Side-chain swaps in a nanobody modelled against a Shewanella DUF3389 protein

An isoleucine on a strand of the DUF3389 domain-containing protein from Shewanella marked the site studied here, offering a nonpolar surface among charged and polar neighbours. All structures and binding outcomes below were computed, and none was measured in an experiment.

Target sequence: MVINFSQGKVILSQFEVQVRFNTSGITMYAMVEDIKFIDDALIMHADAGAVRWSLKLDSSEQIAMIREELGV

Starting nanobody (VHH): QVQLQESGGGVVGPGGSLRLACAFSGRTDDLDFIAWFRQTPGEERDFVAAIELDTGSPSYGDFVEGRFTITRDNAKNTVNLQMNFLKPEDTADYYCAAINLKSSGNAFQYWGQGTQVTVSS

Residues were numbered sequentially along each chain, with no antibody scheme. In the starting model, that isoleucine, target Ile38, was covered by binder Phe33 in CDR1 and Ile99, Leu101 and Phe108 in CDR3. Binder Asn106 made a backbone-to-backbone hydrogen bond with target Asp39. Binder Asp54 and Asp62 formed salt bridges with target Arg52 and Lys56, respectively, while framework Phe37 and Phe47 rested on target Asp40 and Ala41.

The variant E52T+L101K was predicted to bind worse than the starting design. Binder Glu52 in CDR2 had only grazed the target, whereas Leu101 had lain against target Ile38 and His45 and made a backbone hydrogen bond to Lys36. The variant could not be placed reliably. A lysine charge may have been unwelcome beside Ile38, but the two swaps were not separated.

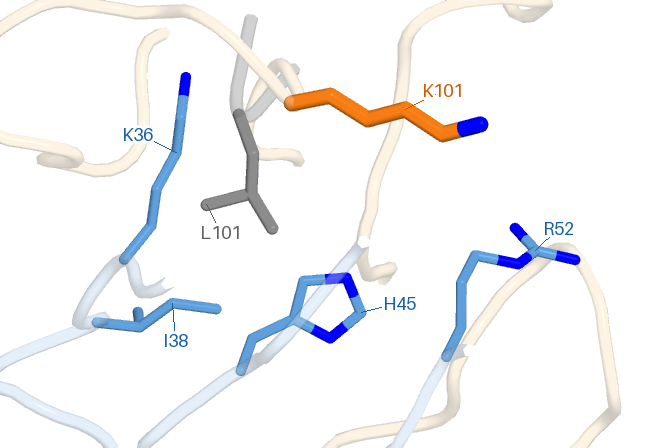
L101K laid onto the earlier pose, with the old side chain gray, the new one orange and target Lys36, Ile38, His45 and Arg52 blue. These views use one predicted model apiece and draw its polar contacts as dashes; a bond that most other predictions lack is treated as absent in the text.

N106G, in CDR3, gave better predicted binding and was carried forward. Glycine gave up the asparagine's packing against target Asp39 but kept the backbone hydrogen bond. Binder Gly105 gained a backbone hydrogen bond to target Arg67, and Glu52 a salt bridge with target Arg52, while some contacts with target Lys36, Ile43 and Lys56 lapsed. Glycine permits backbone angles that other residues resist, which may have let the loop settle more comfortably.

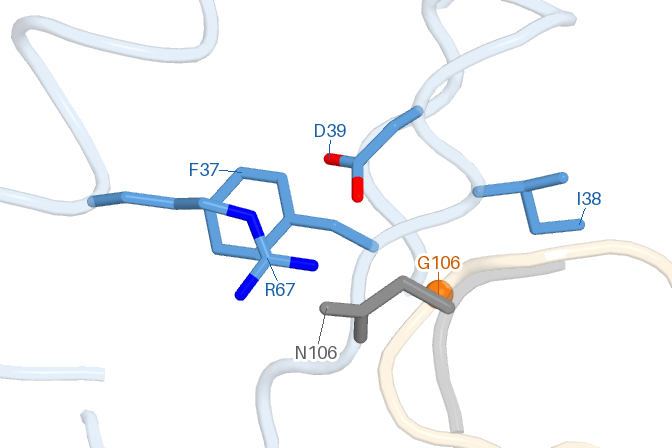
N106G beside target Phe37, Ile38, Asp39 and Arg67.

With E52S+F108Y, the nanobody was predicted to bind far worse than the best design so far. No dependable pose emerged. Serine could not supply the charge that binder Glu52 had paired with target Arg52, and tyrosine added a hydroxyl to a ring that had leaned on nonpolar target Ile38. Either change could have been responsible.

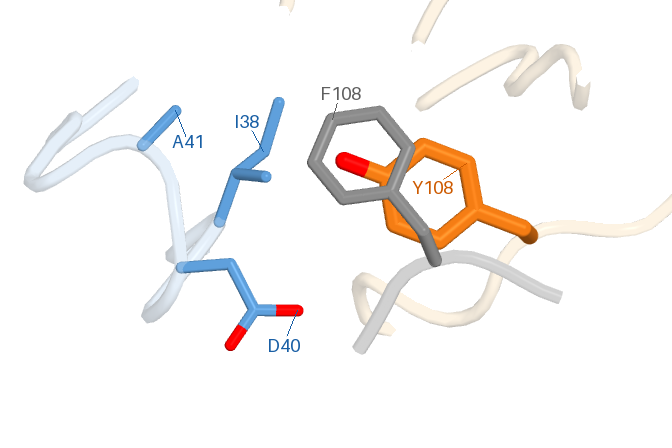
F108Y with target Ile38, Asp40 and Ala41.

G105Y+G106N was predicted to bind worse. The restored asparagine again lay against target Asp39 and held the backbone bond, but binder Tyr105 found no lasting contact, and the bond from that position to target Arg67 disappeared. Because this variant undid N106G, the decline could not be assigned to the tyrosine.

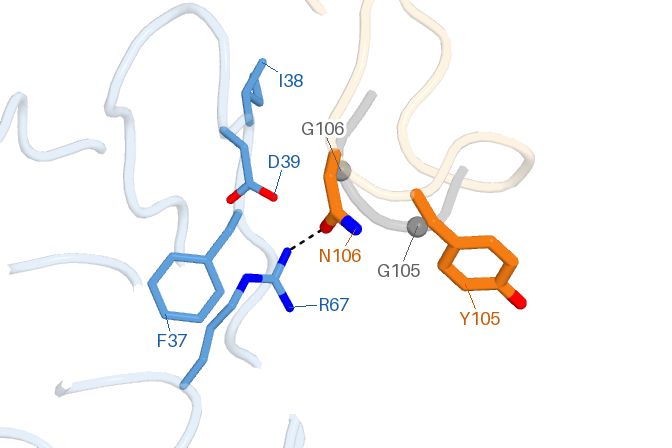
G105Y+G106N near target Phe37, Ile38, Asp39 and Arg67.

For I99F+L101R, both in CDR3, predicted binding was far worse. Binder Ile99 had touched target Ile38, and Leu101 had spanned target Lys36, Ile38 and His45. The variant's placement was too uncertain to describe new contacts. A larger ring may have crowded the patch, or arginine may have suited it poorly, echoing the earlier variant with a positive charge at position 101.

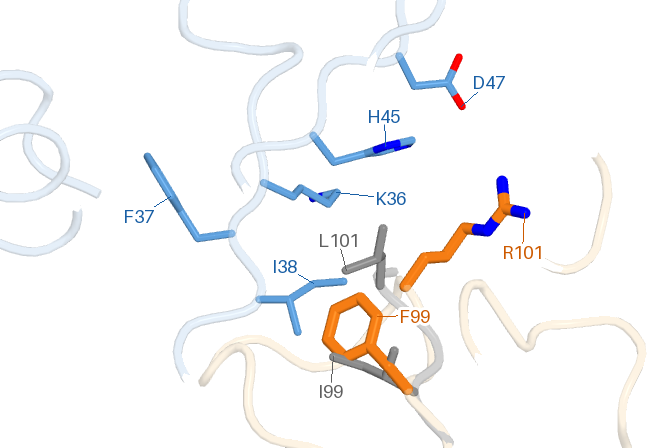
I99F+L101R laid onto the earlier pose, with target Lys36, Phe37, Ile38, His45 and Asp47.

The pair A50I+G106R was predicted to bind worse. In CDR2, alanine had scarcely reached target Ile43, while isoleucine met Ile38, Ala41 and Ile43. Binder Arg106, however, lost the backbone bond to target Asp39 and lay against the like-charged target Arg67. The salt bridges from binder Glu52 and Asp62 also went, as did the contact of Ile99 with target Ile38. These costs apparently outweighed any benefit from the added packing.

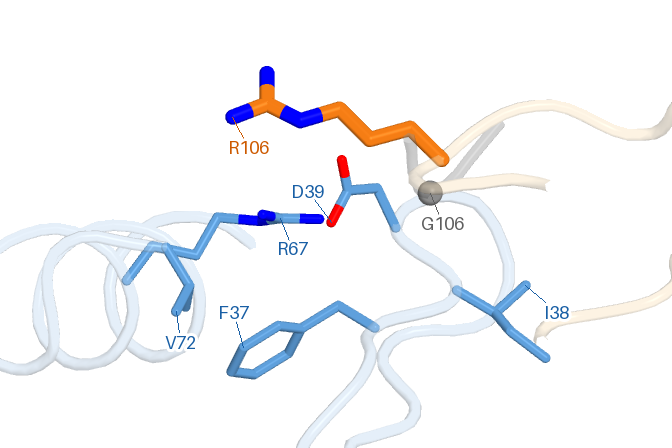
G106R among target Phe37, Ile38, Asp39, Arg67 and Val72.

D54Q+G106E also came out worse in predicted binding. At binder position 54 in CDR2, the salt bridge to target Arg52 became a hydrogen bond. Binder Glu106 paired with target Arg67 and bonded to the backbone of target Phe37, but the loop's backbone bonds to Asp39 and Arg67 were lost. A complementary charge may have been a poor substitute for them.

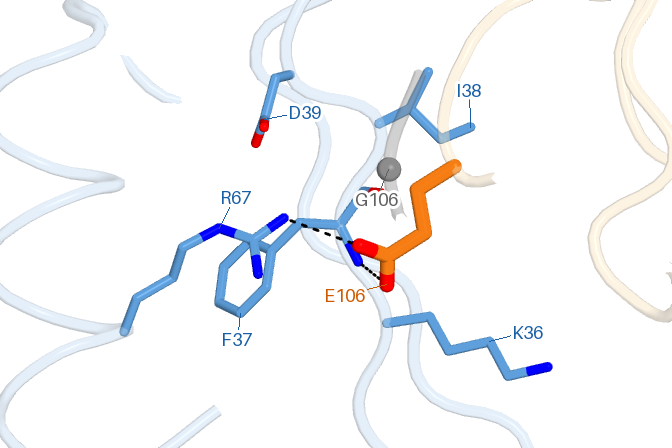
G106E with target Lys36, Phe37, Ile38, Asp39 and Arg67.

D54I+G105K was predicted to bind better and became the best design so far. Binder Ile54 only brushed target Arg52, so the former salt bridge was evidently dispensable. Lys105 kept the backbone bond to target Arg67. Elsewhere, binder Ser59 came against target Ile43, and Phe108 gained packing and a backbone hydrogen bond with target Asp40. The contacts of the swapped residues did not themselves explain the gain, which may have reflected a shift in seating.

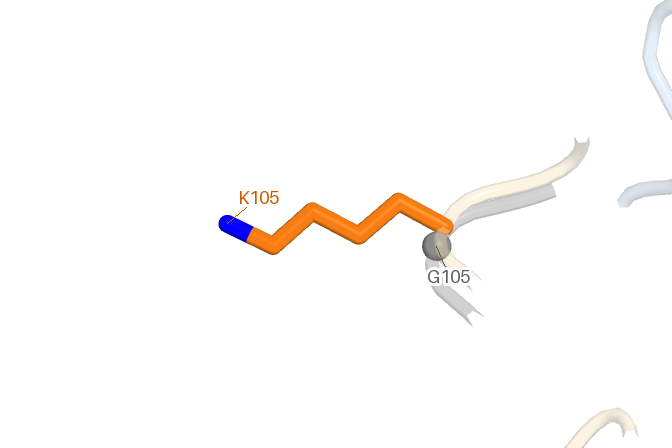
G105K, with no target residue near enough to be drawn.

Predicted binding was far worse after F33S+G106W. The model yielded no trustworthy arrangement of the two chains. Serine removed the CDR1 ring that had covered target Ile38 and His45, and tryptophan put great bulk where glycine had bonded to target Asp39. Both were plausible causes.

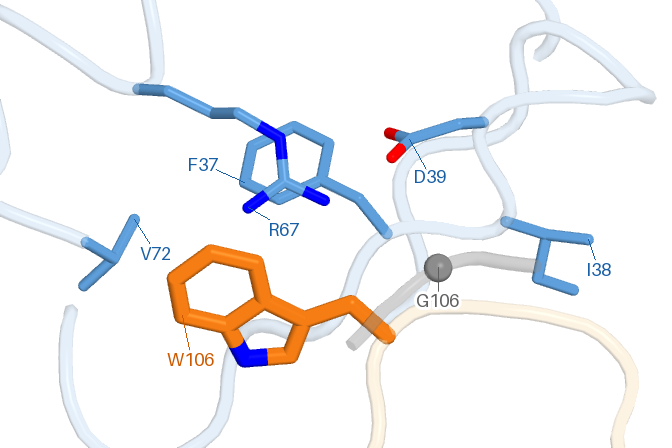
G106W near target Phe37, Ile38, Asp39, Arg67 and Val72.

The variant F33Y+E52D was predicted to bind better, and both swaps were kept. Binder Tyr33 preserved the ring contacts with target Ile38 and His45 and added a hydrogen bond to His45. The shorter Asp52 still paired with target Arg52, which gained another acidic partner in binder Asp32. Retaining the existing chemistry while adding polar contacts probably helped, although each swap's share was unknown.

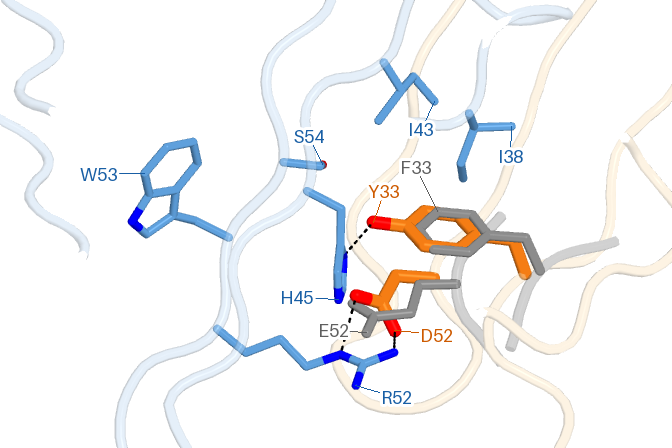
F33Y+E52D with target Ile38, Ile43, His45, Arg52, Trp53 and Ser54.

Adding S103T+F108L, both in CDR3, led to better predicted binding and a new best design so far. Neither serine nor threonine at 103 held a steady contact with the target. Leu108 stayed on target Ile38 but lost the phenylalanine's contacts with target Asp40, and binder Leu101 slipped off Ile38. The contacts did not account for the improvement.

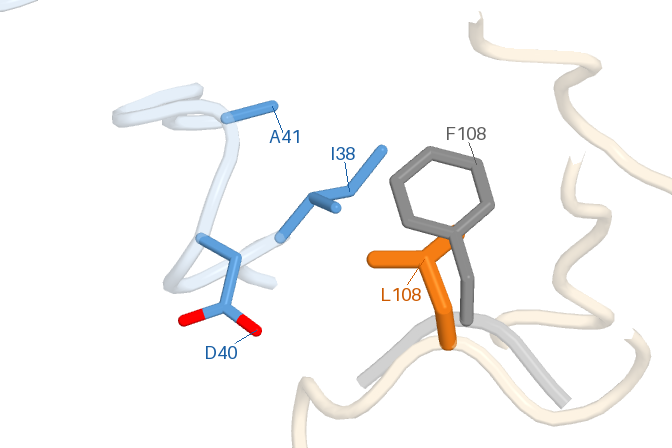
F108L beside target Ile38, Asp40 and Ala41.

I99V+G106S was predicted to bind far worse. Valine still reached target Ile38, but Ser106 lost the bond to target Asp39, and binder Lys105 lost its bond to target Arg67. Binder Asp32 also came near the like-charged target Asp47. The pattern suggested that even a small side chain at 106 could unseat the loop, though a cost from valine could not be excluded.

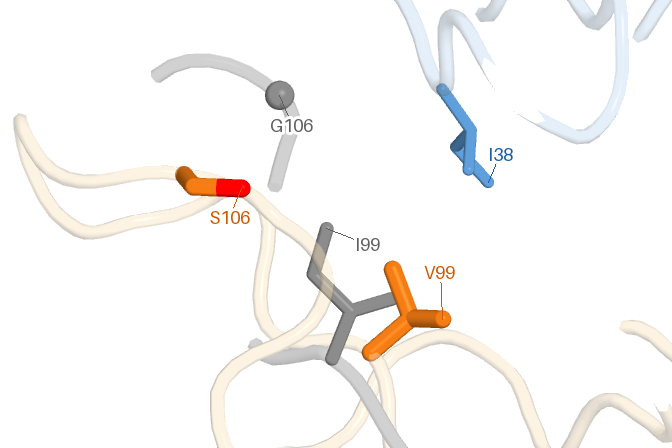
I99V+G106S with target Ile38, the old binder laid onto the new pose.

The prediction for K105M+G106R was likewise far worse binding. Neither new residue engaged the target consistently, so the backbone bonds to target Arg67 and Asp39 were both gone. Binder Leu108 left target Ile38, and like charges approached each other, binder Asp32 near target Asp47 and binder Lys102 near target Arg52. The disturbance appeared to spread well beyond the swapped positions.

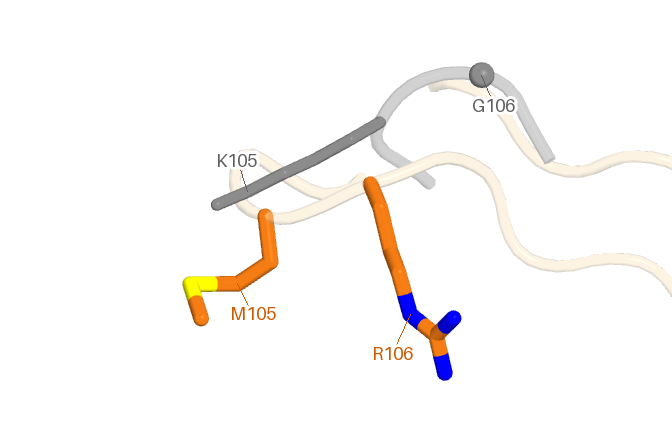
K105M+G106R, the old binder laid onto the new pose, with no target residue close enough to show.

I54V alone left predicted binding about the same, and isoleucine was retained. In the best design so far, binder Ile54 lay against target Arg52, and valine did so too. The extra carbon of isoleucine seemed to matter little.

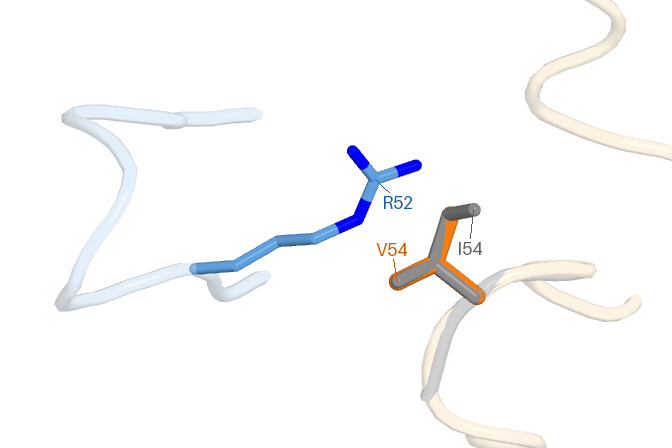
I54V next to target Arg52.

A variant carrying S59Y+G106K was predicted to bind far worse. In CDR2, Tyr59 kept the contact with target Ile43 and extended to target Ser54. Lys106 found no stable partner, however, and the loop lost its bonds to target Asp39 and Arg67, along with the contact of Leu108 with target Ile38. The resemblance to K105M+G106R pointed to position 106, leaving the tyrosine's own effect unresolved.

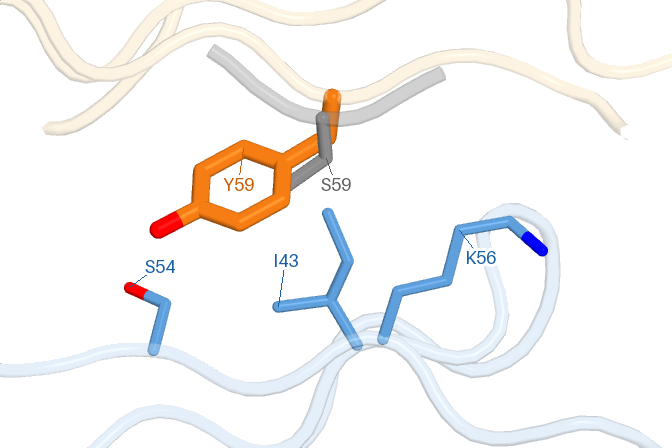
S59Y with target Ile43, Ser54 and Lys56.

On its own, I54Y was predicted to bind worse. Tyrosine rested on target Arg52 as isoleucine had, yet binder Ser59 left target Ile43, CDR3 lost its backbone bonds to target Asp39 and Arg67, and binder Lys102 drew near Arg52. Since valine had been tolerated, the large ring may have shifted the way the whole nanobody sat.

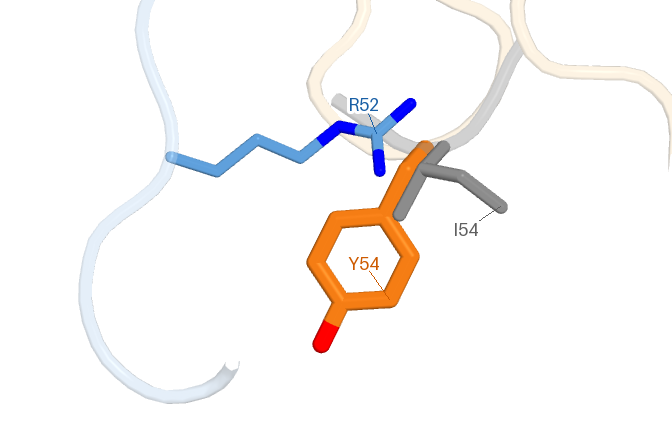
I54Y next to target Arg52.

K105R made no appreciable difference to predicted binding, so lysine stayed. Arginine formed the same hydrogen bond to target Arg67, as was reasonable for a backbone contact and a swap between long, positive side chains.

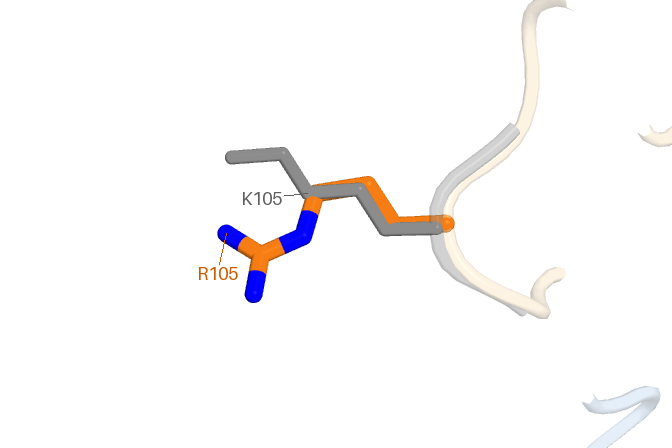
K105R, with no target residue within drawing range.

The single swap G106E was predicted to bind worse. Unlike the glutamate in D54Q+G106E, this one made no persistent contact with the target. The backbone bonds to target Asp39 and Arg67 were lost, as were the contacts of binder Ser59 and Leu108, and a new hydrogen bond from binder Gln109 to target Asp40 apparently did not compensate. With no accompanying swap, the decline could be traced to replacing glycine.

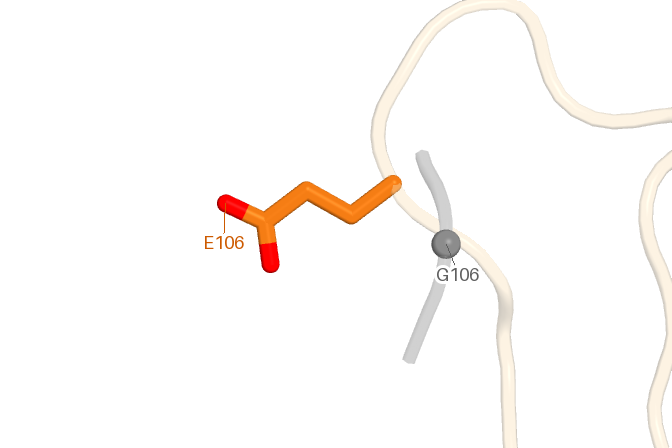
G106E, the old binder laid onto the new pose, with no target residue near enough to appear.

The best design overall was the one reached with S103T+F108L. It carried F33Y+E52D+D54I+S103T+G105K+N106G+F108L, was predicted to bind far better than the starting nanobody, and had a confidently modelled interface.

Final sequence: QVQLQESGGGVVGPGGSLRLACAFSGRTDDLDYIAWFRQTPGEERDFVAAIDLITGSPSYGDFVEGRFTITRDNAKNTVNLQMNFLKPEDTADYYCAAINLKTSKGALQYWGQGTQVTVSS

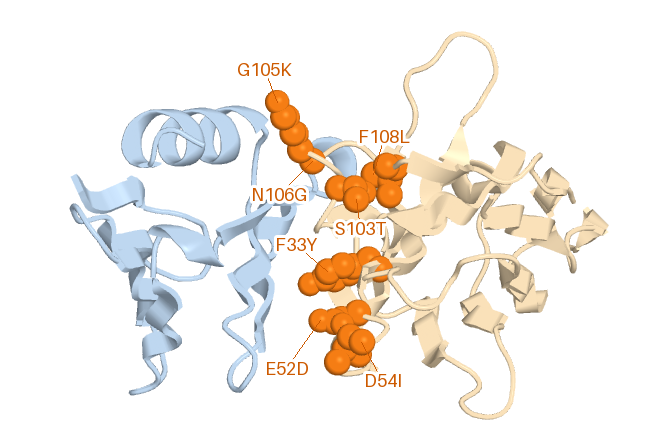
The whole final complex, with the target pale blue, the binder pale orange and the side chains that differ from the start as orange spheres.

The predictions favored a binder that covered target Ile38 and His45 with largely nonpolar side chains: Tyr33, which also hydrogen-bonded to the histidine, together with Ile99, Leu101 and Leu108. They favored glycine at binder position 106, with backbone bonds from there to target Asp39 and from lysine or arginine at 105 to target Arg67. Around target Arg52, the preferred arrangement had acids at binder positions 32 and 52 and a compact branched residue, isoleucine or valine, at 54. Framework Phe37, Phe47 and Asp62 also contributed contacts but were never varied.

The clearest things to avoid were a side chain at binder position 106 and a bulky ring at 54. A positive charge at 101, loss of the ring at 33 or the acid at 52, phenylalanine at 99 and tyrosine at 108 also accompanied worse predicted binding, although only in paired swaps. New side-chain contacts did not rescue any variant in which the CDR3 backbone lost its hold on target Asp39 or Arg67.